A nanobody against glutaredoxin 3, one substitution at a time or two

The target is human glutaredoxin 3, or possibly a single domain of it, and the binder is a nanobody. Residues in both are numbered sequentially along the chains shown, not by an antibody scheme.

Target sequence: MRHFKIITQDDCKYCDRAKALIREMGDTFSEINLSTFTEEARGAFKKRYGTVPQVFLETVRIGGSDDLAAWYAT

Starting nanobody: QVQLVETGGGLVQAGGSLRLSCATSGFTDGIYREGWYRQAPGKERELVASIIADIIIKYADSVKGRFTISRDNAKNTISLEMNSLKPDDTAVYYCNIRELTNPPLNNWGQGTQVTVSS

Co-folded model of the target and the binder:
């Protein structure tokens, strides 16, 4: 059983897909929802990463929803 | 409306082969687990093979190396190629599509009988 950190926002279809995939694979996650953050913090995140979701396992960035699916397939 | 129709079951000798097909319709854009389950008399329904999120393939240990799951997107079918069949493979085989919503939604076919004689 692994525990991911996933950075999300409200009204995010691909965030929902990433969470559903993690649950289906029997793993867990903590969610960091950017919609609860200040505009400045969201801007800094978007400048660095571009999009949500961003999925991390410990310190390793896996990527978005499609990257997570590919990661599980290896 | 998701609809599932299984075909291809039947009677086969041990060591033989069979191909099951599941015609699917009514799917929308989403994320799914697609697969085949089986249930022998007096036993629990068990996973045989699945495709998760279009790319993640899993097999039960008892069928690994003998069975192959595949999807044909042009024909909207999910197939199970079964080789080296054993009497223990005798069961009703069910096609399943699990919509990975929250909560998830399962859609089941009516099943097709596979009987493997020794």
């Amino acid at each position: 059983m692994r525990h991911f950190k996933i950075i999300t926002q409200d009204d995010c279809k691909y965030c929902d897909r990433a969470k559903a995939l993690i649950r289906e694979m029997g793993d867990t996650f903590s969610e960091i929802n950017l919609s609860t953050f200040t505009e400045e913090a969201r801007g800094a995140f978007k400048k660095r990463y571009g999009t949500v979701p961003q999925v991390f396992l410990e310190t390793v960035r896996i990527g978005g929803s499609d990257d997570l699916a590919a990661w599980y397939a290896t | 409306q998701v609809q599932l129709v299984e075909t291809g079951g039947g009677l086969v000798q041990a060591g033989g082969s069979l191909r099951l097909s599941c015609a699917t319709s009514g799917f929308t854009d989403g994320i799914y687990r697609e697969g085949w389950y089986r249930q022998a008399p007096g036993k629990e329904r068990e996973l045989v093979a699945s495709i998760i999120a279009d790319i993640i393939i899993k097999y039960a240990d008892s069928v690994k190396g003998r069975f192959t799951i595949s999807r044909d997107n042009a024909k909207n079918t999910i197939s199970l190629e079964m080789n080296s069949l054993k009497p223990d493979d005798t069961a009703v085989y069910y096609c399943n599509i699990r919509e990975l919503t929250n909560p998830p939604l399962n859609n089941w076919g009516q099943g097709t009988q596979v009987t493997v004689s020794s």

Nothing here was measured in a laboratory: the structures and the binding effects are all computational predictions.

The first variant carries two substitutions in CDR2, I52T and I55V, and is predicted to bind far worse than the starting design. In that parent, the binder's Ile52 rests against the target's Met25, and the binder's Ile55 sits against the target's Ala69 and Ala73. The variant gives no reliable placement, so its new contacts can't be read. Both substitutions trim greasy side chains, and thinner hydrophobic contact is a likely reason, though the pair can't be separated. The parent is kept.

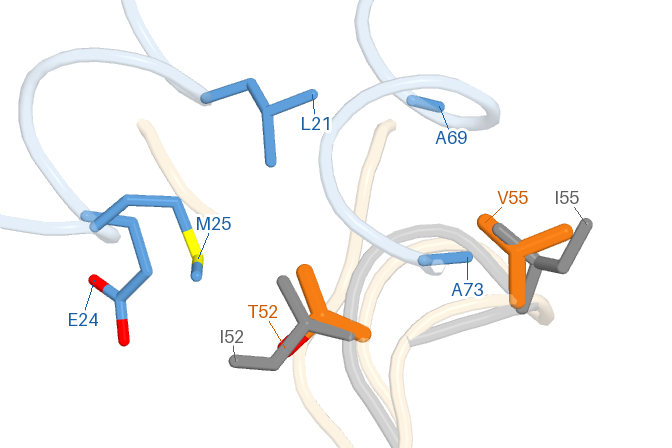
Close-up of I55V and I52T, with the variant laid onto the earlier design's pose, showing old side chains in gray, new ones in orange, and the target's Leu21, Glu24, Met25, Ala69 and Ala73 in blue. In every panel, a dashed line is a polar contact in that particular model; some don't hold up in repeat predictions, and the text doesn't count them.

The next variant combines I52Y in CDR2 with L100I in CDR3, and it is far inferior to the parent by the score. Before the change, the binder's Ile52 touches the target's Met25, and its Leu100 lies against the target's Glu24. Afterwards the model can't place the complex with confidence. Tyrosine is much bulkier than isoleucine and may not fit at position 52, but L100I could share the blame. Neither substitution is kept.

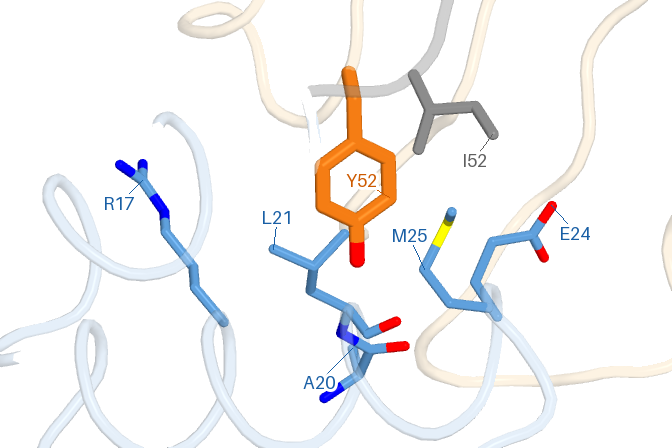
Close-up of I52Y, with the target's Arg17, Ala20, Leu21, Glu24 and Met25 drawn.

P104G, a single substitution in CDR3, is predicted to bind better than the parent. Residue 104 has no steady contact with the target before or after, so any benefit is indirect. Nearby, the binder's Thr101 now meets the target's Asp16 and Arg17, while Ile52 shifts from the target's Met25 to its Glu24. The salt bridge between the binder's Arg98 and the target's Glu24 is lost. Glycine is more flexible than proline, which may let the loop settle differently. P104G is carried forward, and this design becomes the parent.

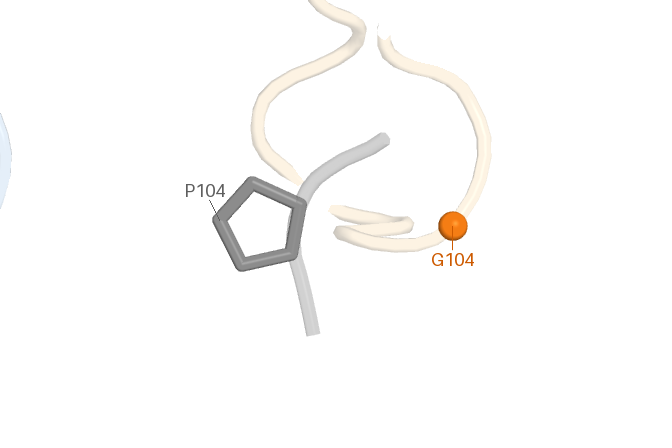
Close-up of P104G, with the old binder laid onto the new pose and no target residue close enough to be drawn.

Two neighboring CDR3 residues change in the following variant, L100Y and T101R, and its predicted binding is greatly reduced. In the parent, the binder's Leu100 packs against the target's Glu24, and Thr101 against the target's Asp16 and Arg17. No dependable pose replaces these contacts. An arginine at 101 would bring positive charge close to the target's own Arg17, a plausible drawback, but the larger Tyr100 may matter as much. The parent stays.

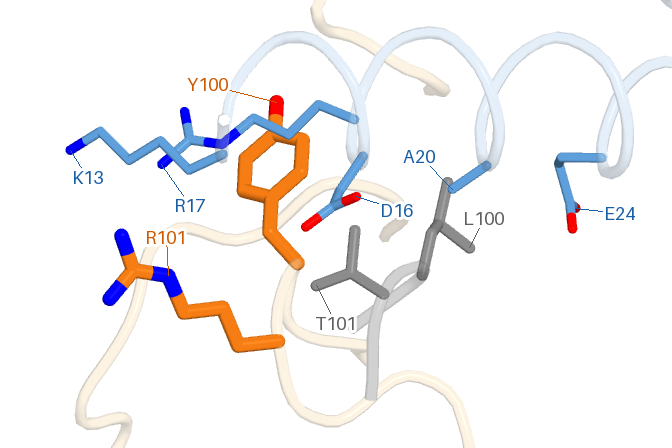
Close-up of T101R and L100Y, with the variant laid onto the earlier design's pose and the target's Lys13, Asp16, Arg17, Ala20 and Glu24 drawn.

With R33H in CDR1 and I52H in CDR2, the variant is much less likely to bind, by the model. The parent's Arg33 forms a salt bridge with the target's Glu24, and its Ile52 lies against that same glutamate. The variant has no trustworthy pose. Histidine is a weaker source of positive charge than arginine and a more polar residue than isoleucine, so both contacts with Glu24 may suffer. The two histidines are not tested apart, and both are dropped.

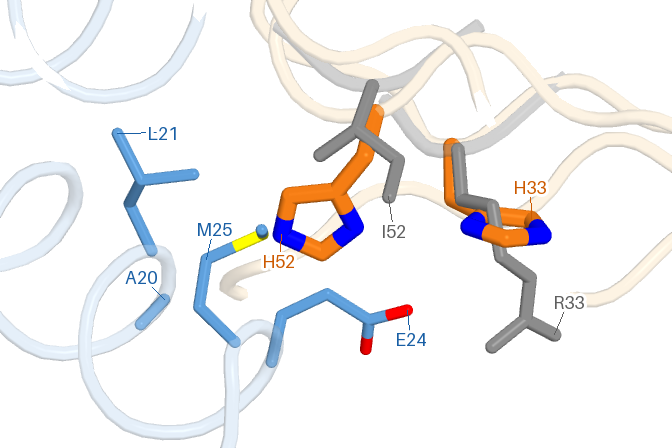
Close-up of I52H and R33H, with the variant laid onto the earlier design's pose and the target's Ala20, Leu21, Glu24 and Met25 drawn.

The CDR1 pair D29E and I31E comes next, and the predicted effect is strongly negative. The parent's Asp29 makes salt bridges with the target's Lys13 and Arg17, while Ile31 packs against Arg17. D29E preserves the negative charge, and I31E adds another near a basic residue, so charge alone would not foretell this loss. One possible reason is that glutamate gives up the greasy surface of Ile31. The prediction offers no confident arrangement to check this, and the parent is unchanged.

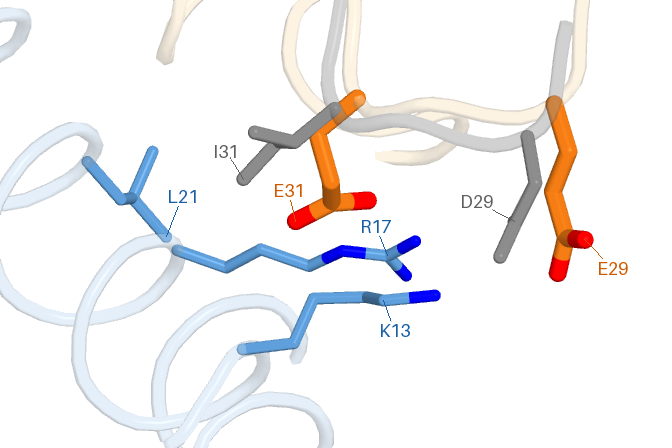
Close-up of D29E and I31E, with the target's Lys13, Arg17 and Leu21 drawn.

Between those two positions lies Gly30, changed alone in G30E. This variant is far worse than the parent by the score. The binder's Gly30 only grazes the target's Arg17, and a glutamate there might be expected to attract that arginine. Instead the interface is no longer confidently placed. Glycine has no side chain beyond a hydrogen, so the added bulk may be poorly tolerated in this spot. G30E is not kept.

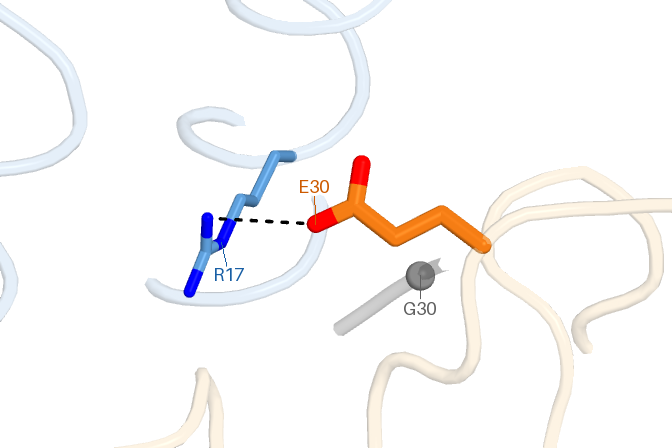
Close-up of G30E, with the target's Arg17 drawn.

L100S is another single substitution, in CDR3, and it is predicted to bind far worse. The parent's Leu100 packs against the target's Glu24, presumably through the carbon-rich part of that side chain. Serine is small and polar, so it offers much less hydrophobic surface, which probably weakens this contact. The model finds no reliable pose for the variant, and Leu100 remains.

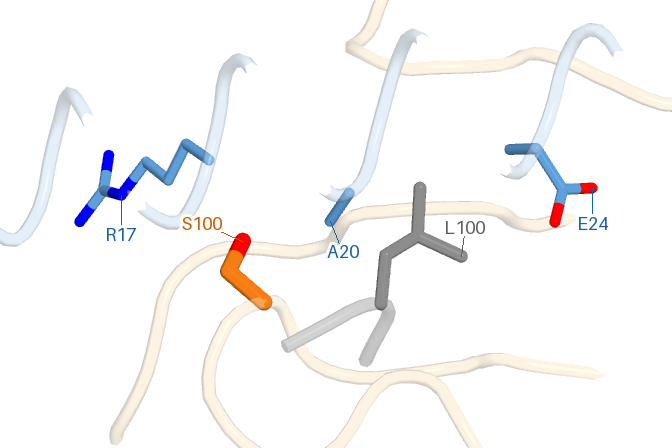
Close-up of L100S, with the variant laid onto the earlier design's pose and the target's Arg17, Ala20 and Glu24 drawn.

The variant with I52L in CDR2 and T101L in CDR3 sees its predicted binding fall sharply. In the parent, the binder's Ile52 touches the target's Glu24, and Thr101 touches Asp16 and Arg17. Both new residues are hydrophobic, and I52L merely rearranges the same atoms, so a loss this large is not obvious from the contacts. The variant's own pose is too uncertain to help. Shape at position 52 could be the issue, but T101L came with it. The parent stands.

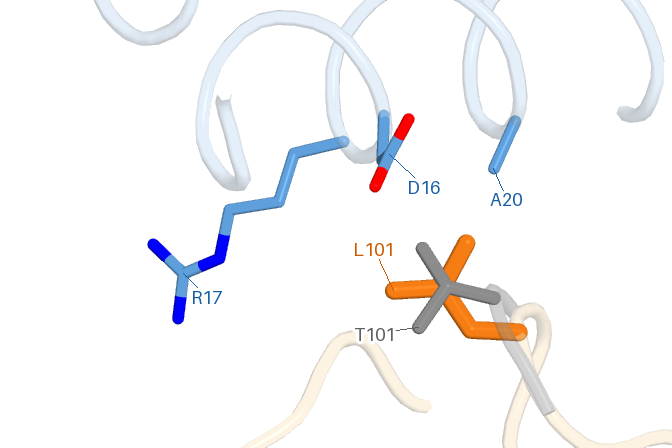
Close-up of T101L, with the target's Asp16, Arg17 and Ala20 drawn.

D29Y in CDR1 and I56T in CDR2 are then made together, and the result is far inferior by the score. D29Y removes the charge that pairs with the target's Lys13 and Arg17. I56T shortens a side chain that, in the parent, reaches the target's Leu21, Met25, Tyr72 and Ala73. Losing hydrophobic surface at 56 is a reasonable suspect, as is losing the charge at 29, and nothing here separates them. No sound pose emerges, and both are discarded.

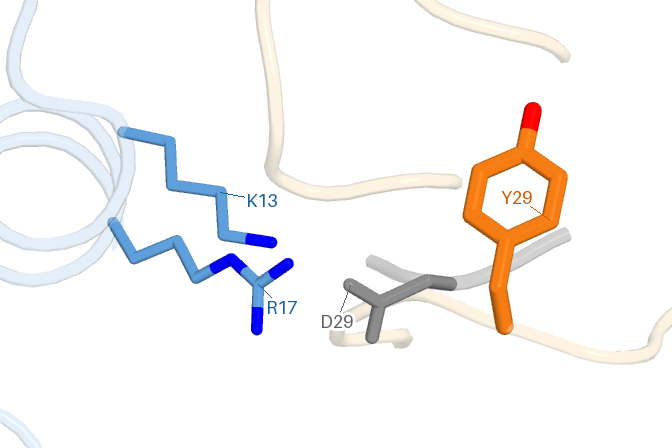
Close-up of D29Y, with the variant laid onto the earlier design's pose and the target's Lys13 and Arg17 drawn.

I31Y in CDR1 and L105E in CDR3 make up the next variant, which is more likely to bind than the parent, by the model. The binder's Tyr31 keeps the contact with the target's Arg17 and adds one with Leu21, and Ile55 gains the target's Ala70. In exchange, the binder's Asp29 loses both salt bridges, to Lys13 and Arg17. Tyrosine's larger aromatic side chain may explain the wider contact at 31. Residue 105 has no steady target contact either way, so its share is unknown. Both substitutions are carried forward with P104G in the new parent.

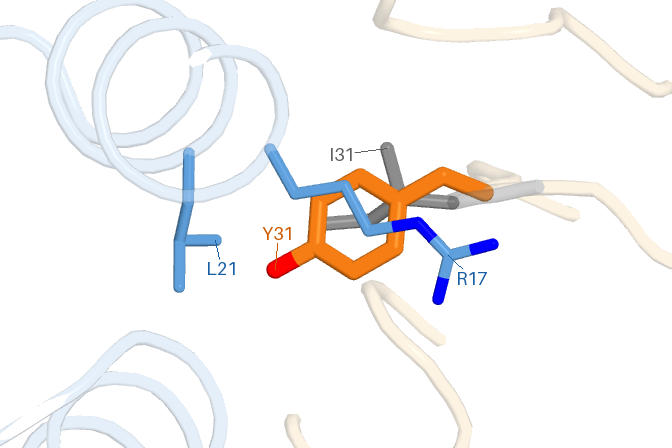
Close-up of I31Y, with the target's Arg17 and Leu21 drawn.

K58R, alone in CDR2, leaves predicted binding about the same. The binder's residue 58 lies at the fringe, just brushing the target's Met25 as lysine and as arginine. Both side chains are long and positively charged, which fits the lack of effect. The parent keeps Lys58.

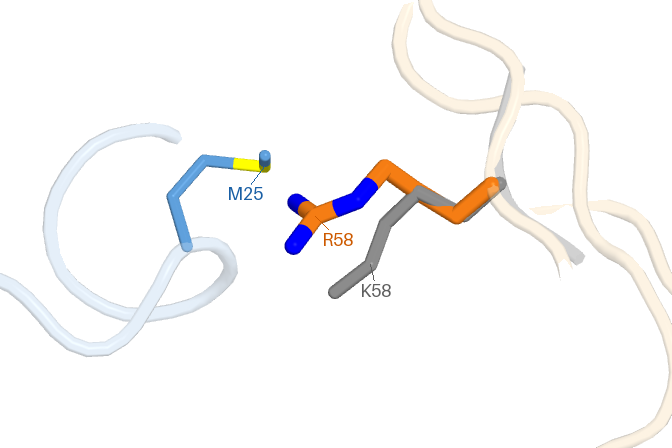
Close-up of K58R, with the target's Met25 drawn.

Y31R and R33K, both in CDR1, give a variant that is predicted to bind far worse. The binder's Arg31 makes only slight contact with the target's Arg17 and loses Leu21, whereas Lys33 keeps the salt bridge with Glu24 and also packs against it. The binder gains a hydrogen bond from the Asp29 backbone to Arg17 and a salt bridge from Arg98 to Glu24, yet these don't compensate. Placing one arginine near another is a likely cost, though R33K may contribute. The parent is retained.

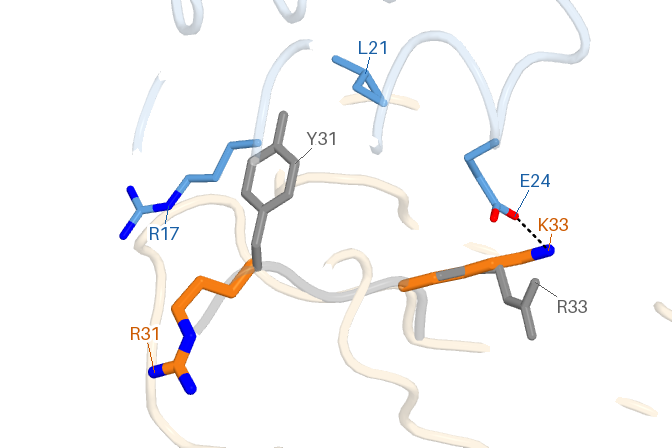
Close-up of Y31R and R33K, with the target's Arg17, Leu21 and Glu24 drawn.

L100Y now appears by itself, and the predicted effect is again strongly negative. In the parent, the binder's Leu100 still packs against the target's Glu24; with tyrosine, the model commits to no clear pose. The substitution is harmful in this background without any help from T101R. Tyrosine's size is a plausible cause, and Leu100 stays.

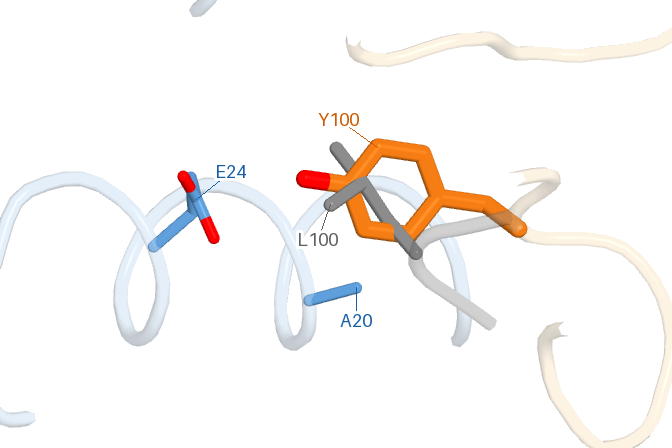
Close-up of L100Y, with the variant laid onto the earlier design's pose and the target's Ala20 and Glu24 drawn.

I55L in CDR2 is paired with T101Y in CDR3, and the variant is far less likely to bind, by the model. The binder's Tyr101 actually gains contacts, adding the target's Ala20 and a hydrogen bond to Arg17, and Arg98 regains its salt bridge with Glu24. Leu55, however, touches only Ala69, losing Ala70 and Ala73, and Ile56 lets go of Ala69. The weaker packing on the alanines may outweigh the gains, but the pair is not separated. Neither change is kept.

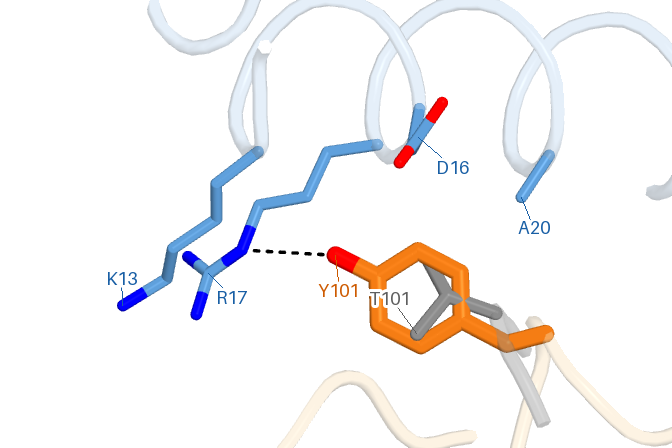
Close-up of T101Y, with the target's Lys13, Asp16, Arg17 and Ala20 drawn.

K58R returns with T101L, and predicted binding is essentially unchanged. The binder's Arg58 side chain now hydrogen-bonds to the backbone of the target's Tyr72, Leu101 holds the same contacts with Asp16 and Arg17 as threonine did, and Ile52 adds Met25. These small gains bring no visible benefit. Position 101 seems to tolerate a hydrophobic residue here. The parent remains.

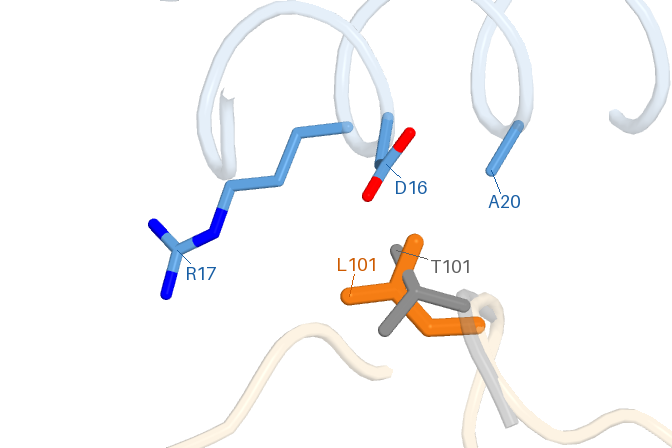
Close-up of T101L, with the target's Asp16, Arg17 and Ala20 drawn.

P103K, a lone CDR3 substitution, is far inferior to the parent by the score. The binder's Pro103 has no steady contact with the target, so the contacts don't explain the loss. A changed loop shape is possible, since lysine lacks proline's rigidity, but the variant has no dependable pose to show it. Pro103 is kept.

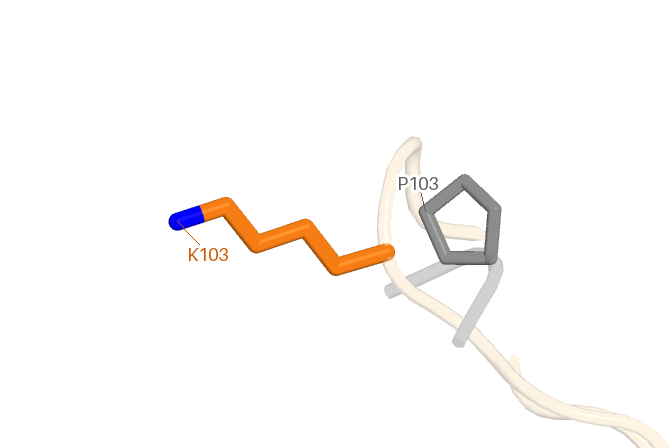
Close-up of P103K, with no target residue close enough to be drawn.

I55F and I56M alter two adjacent CDR2 residues, and the variant is predicted to bind far worse. The parent's Ile55 packs against the target's Ala69, Ala70 and Ala73; its Ile56 reaches Leu21, Met25, Ala69, Tyr72 and Ala73. Both replacements are hydrophobic, so greasiness alone is not enough. Phenylalanine's bulk may suit the alanine surface poorly, though I56M may be equally to blame. No confident pose results, and the parent is unchanged.

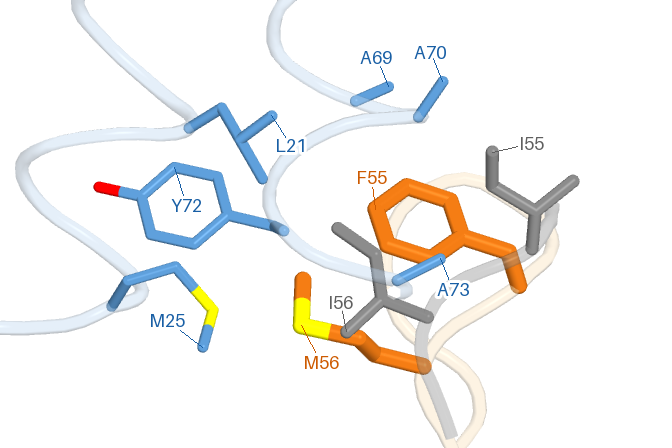
Close-up of I56M and I55F, with the target's Leu21, Met25, Ala69, Ala70, Tyr72 and Ala73 drawn.

The best design overall is therefore the one carrying P104G, I31Y and L105E. It is predicted to bind far better than the starting nanobody, with moderate confidence in its modelled interface.

Final nanobody: QVQLVETGGGLVQAGGSLRLSCATSGFTDGYYREGWYRQAPGKERELVASIIADIIIKYADSVKGRFTISRDNAKNTISLEMNSLKPDDTAVYYCNIRELTNPGENNWGQGTQVTVSS

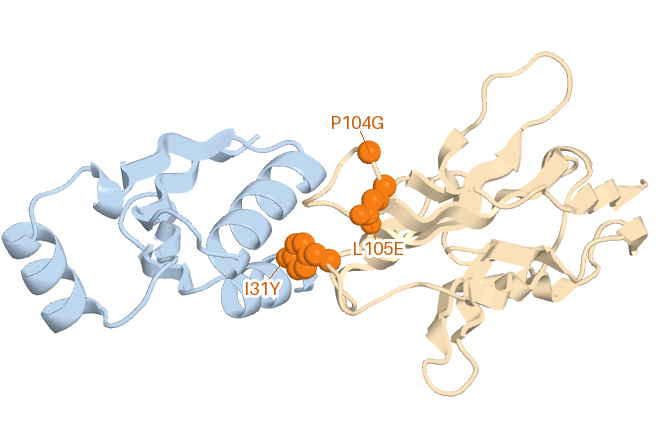
The whole final complex, with the target in pale blue, the binder in pale orange, and the side chains that differ from the start as orange spheres.

What the predictions favor against this target is a mostly hydrophobic contact surface with a well-placed positive charge. In CDR2, the binder's Ile55 and Ile56 cover the target's Ala69, Ala70, Ala73, Leu21, Met25 and Tyr72, and Ile52 sits by Glu24. Every replacement tried at these three positions accompanies a large predicted loss, even when it is hydrophobic, but always alongside a second substitution. Keeping isoleucine is the cautious choice.

In CDR3, Leu100 has the clearest support: serine and tyrosine each fail alone. Position 101 is more forgiving, since leucine matches threonine in the final background when paired with K58R. Pro103 is best left alone, while glycine at 104 helps without touching the target.

In CDR1, position 31 favors a side chain that can pack against the target's Arg17 and Leu21. Tyrosine is the best seen, though it arrived with L105E, and the charged replacements came in losing pairs. Arg33 pairs with the target's Glu24 and is worth keeping, although neither histidine nor lysine was tested there alone. Gly30 should stay small. The salt bridges of Asp29 look dispensable, because the best design lacks them. The broader caution is that adding a charge or a contact doesn't ensure better predicted binding: the fit of the whole surface appears to matter more.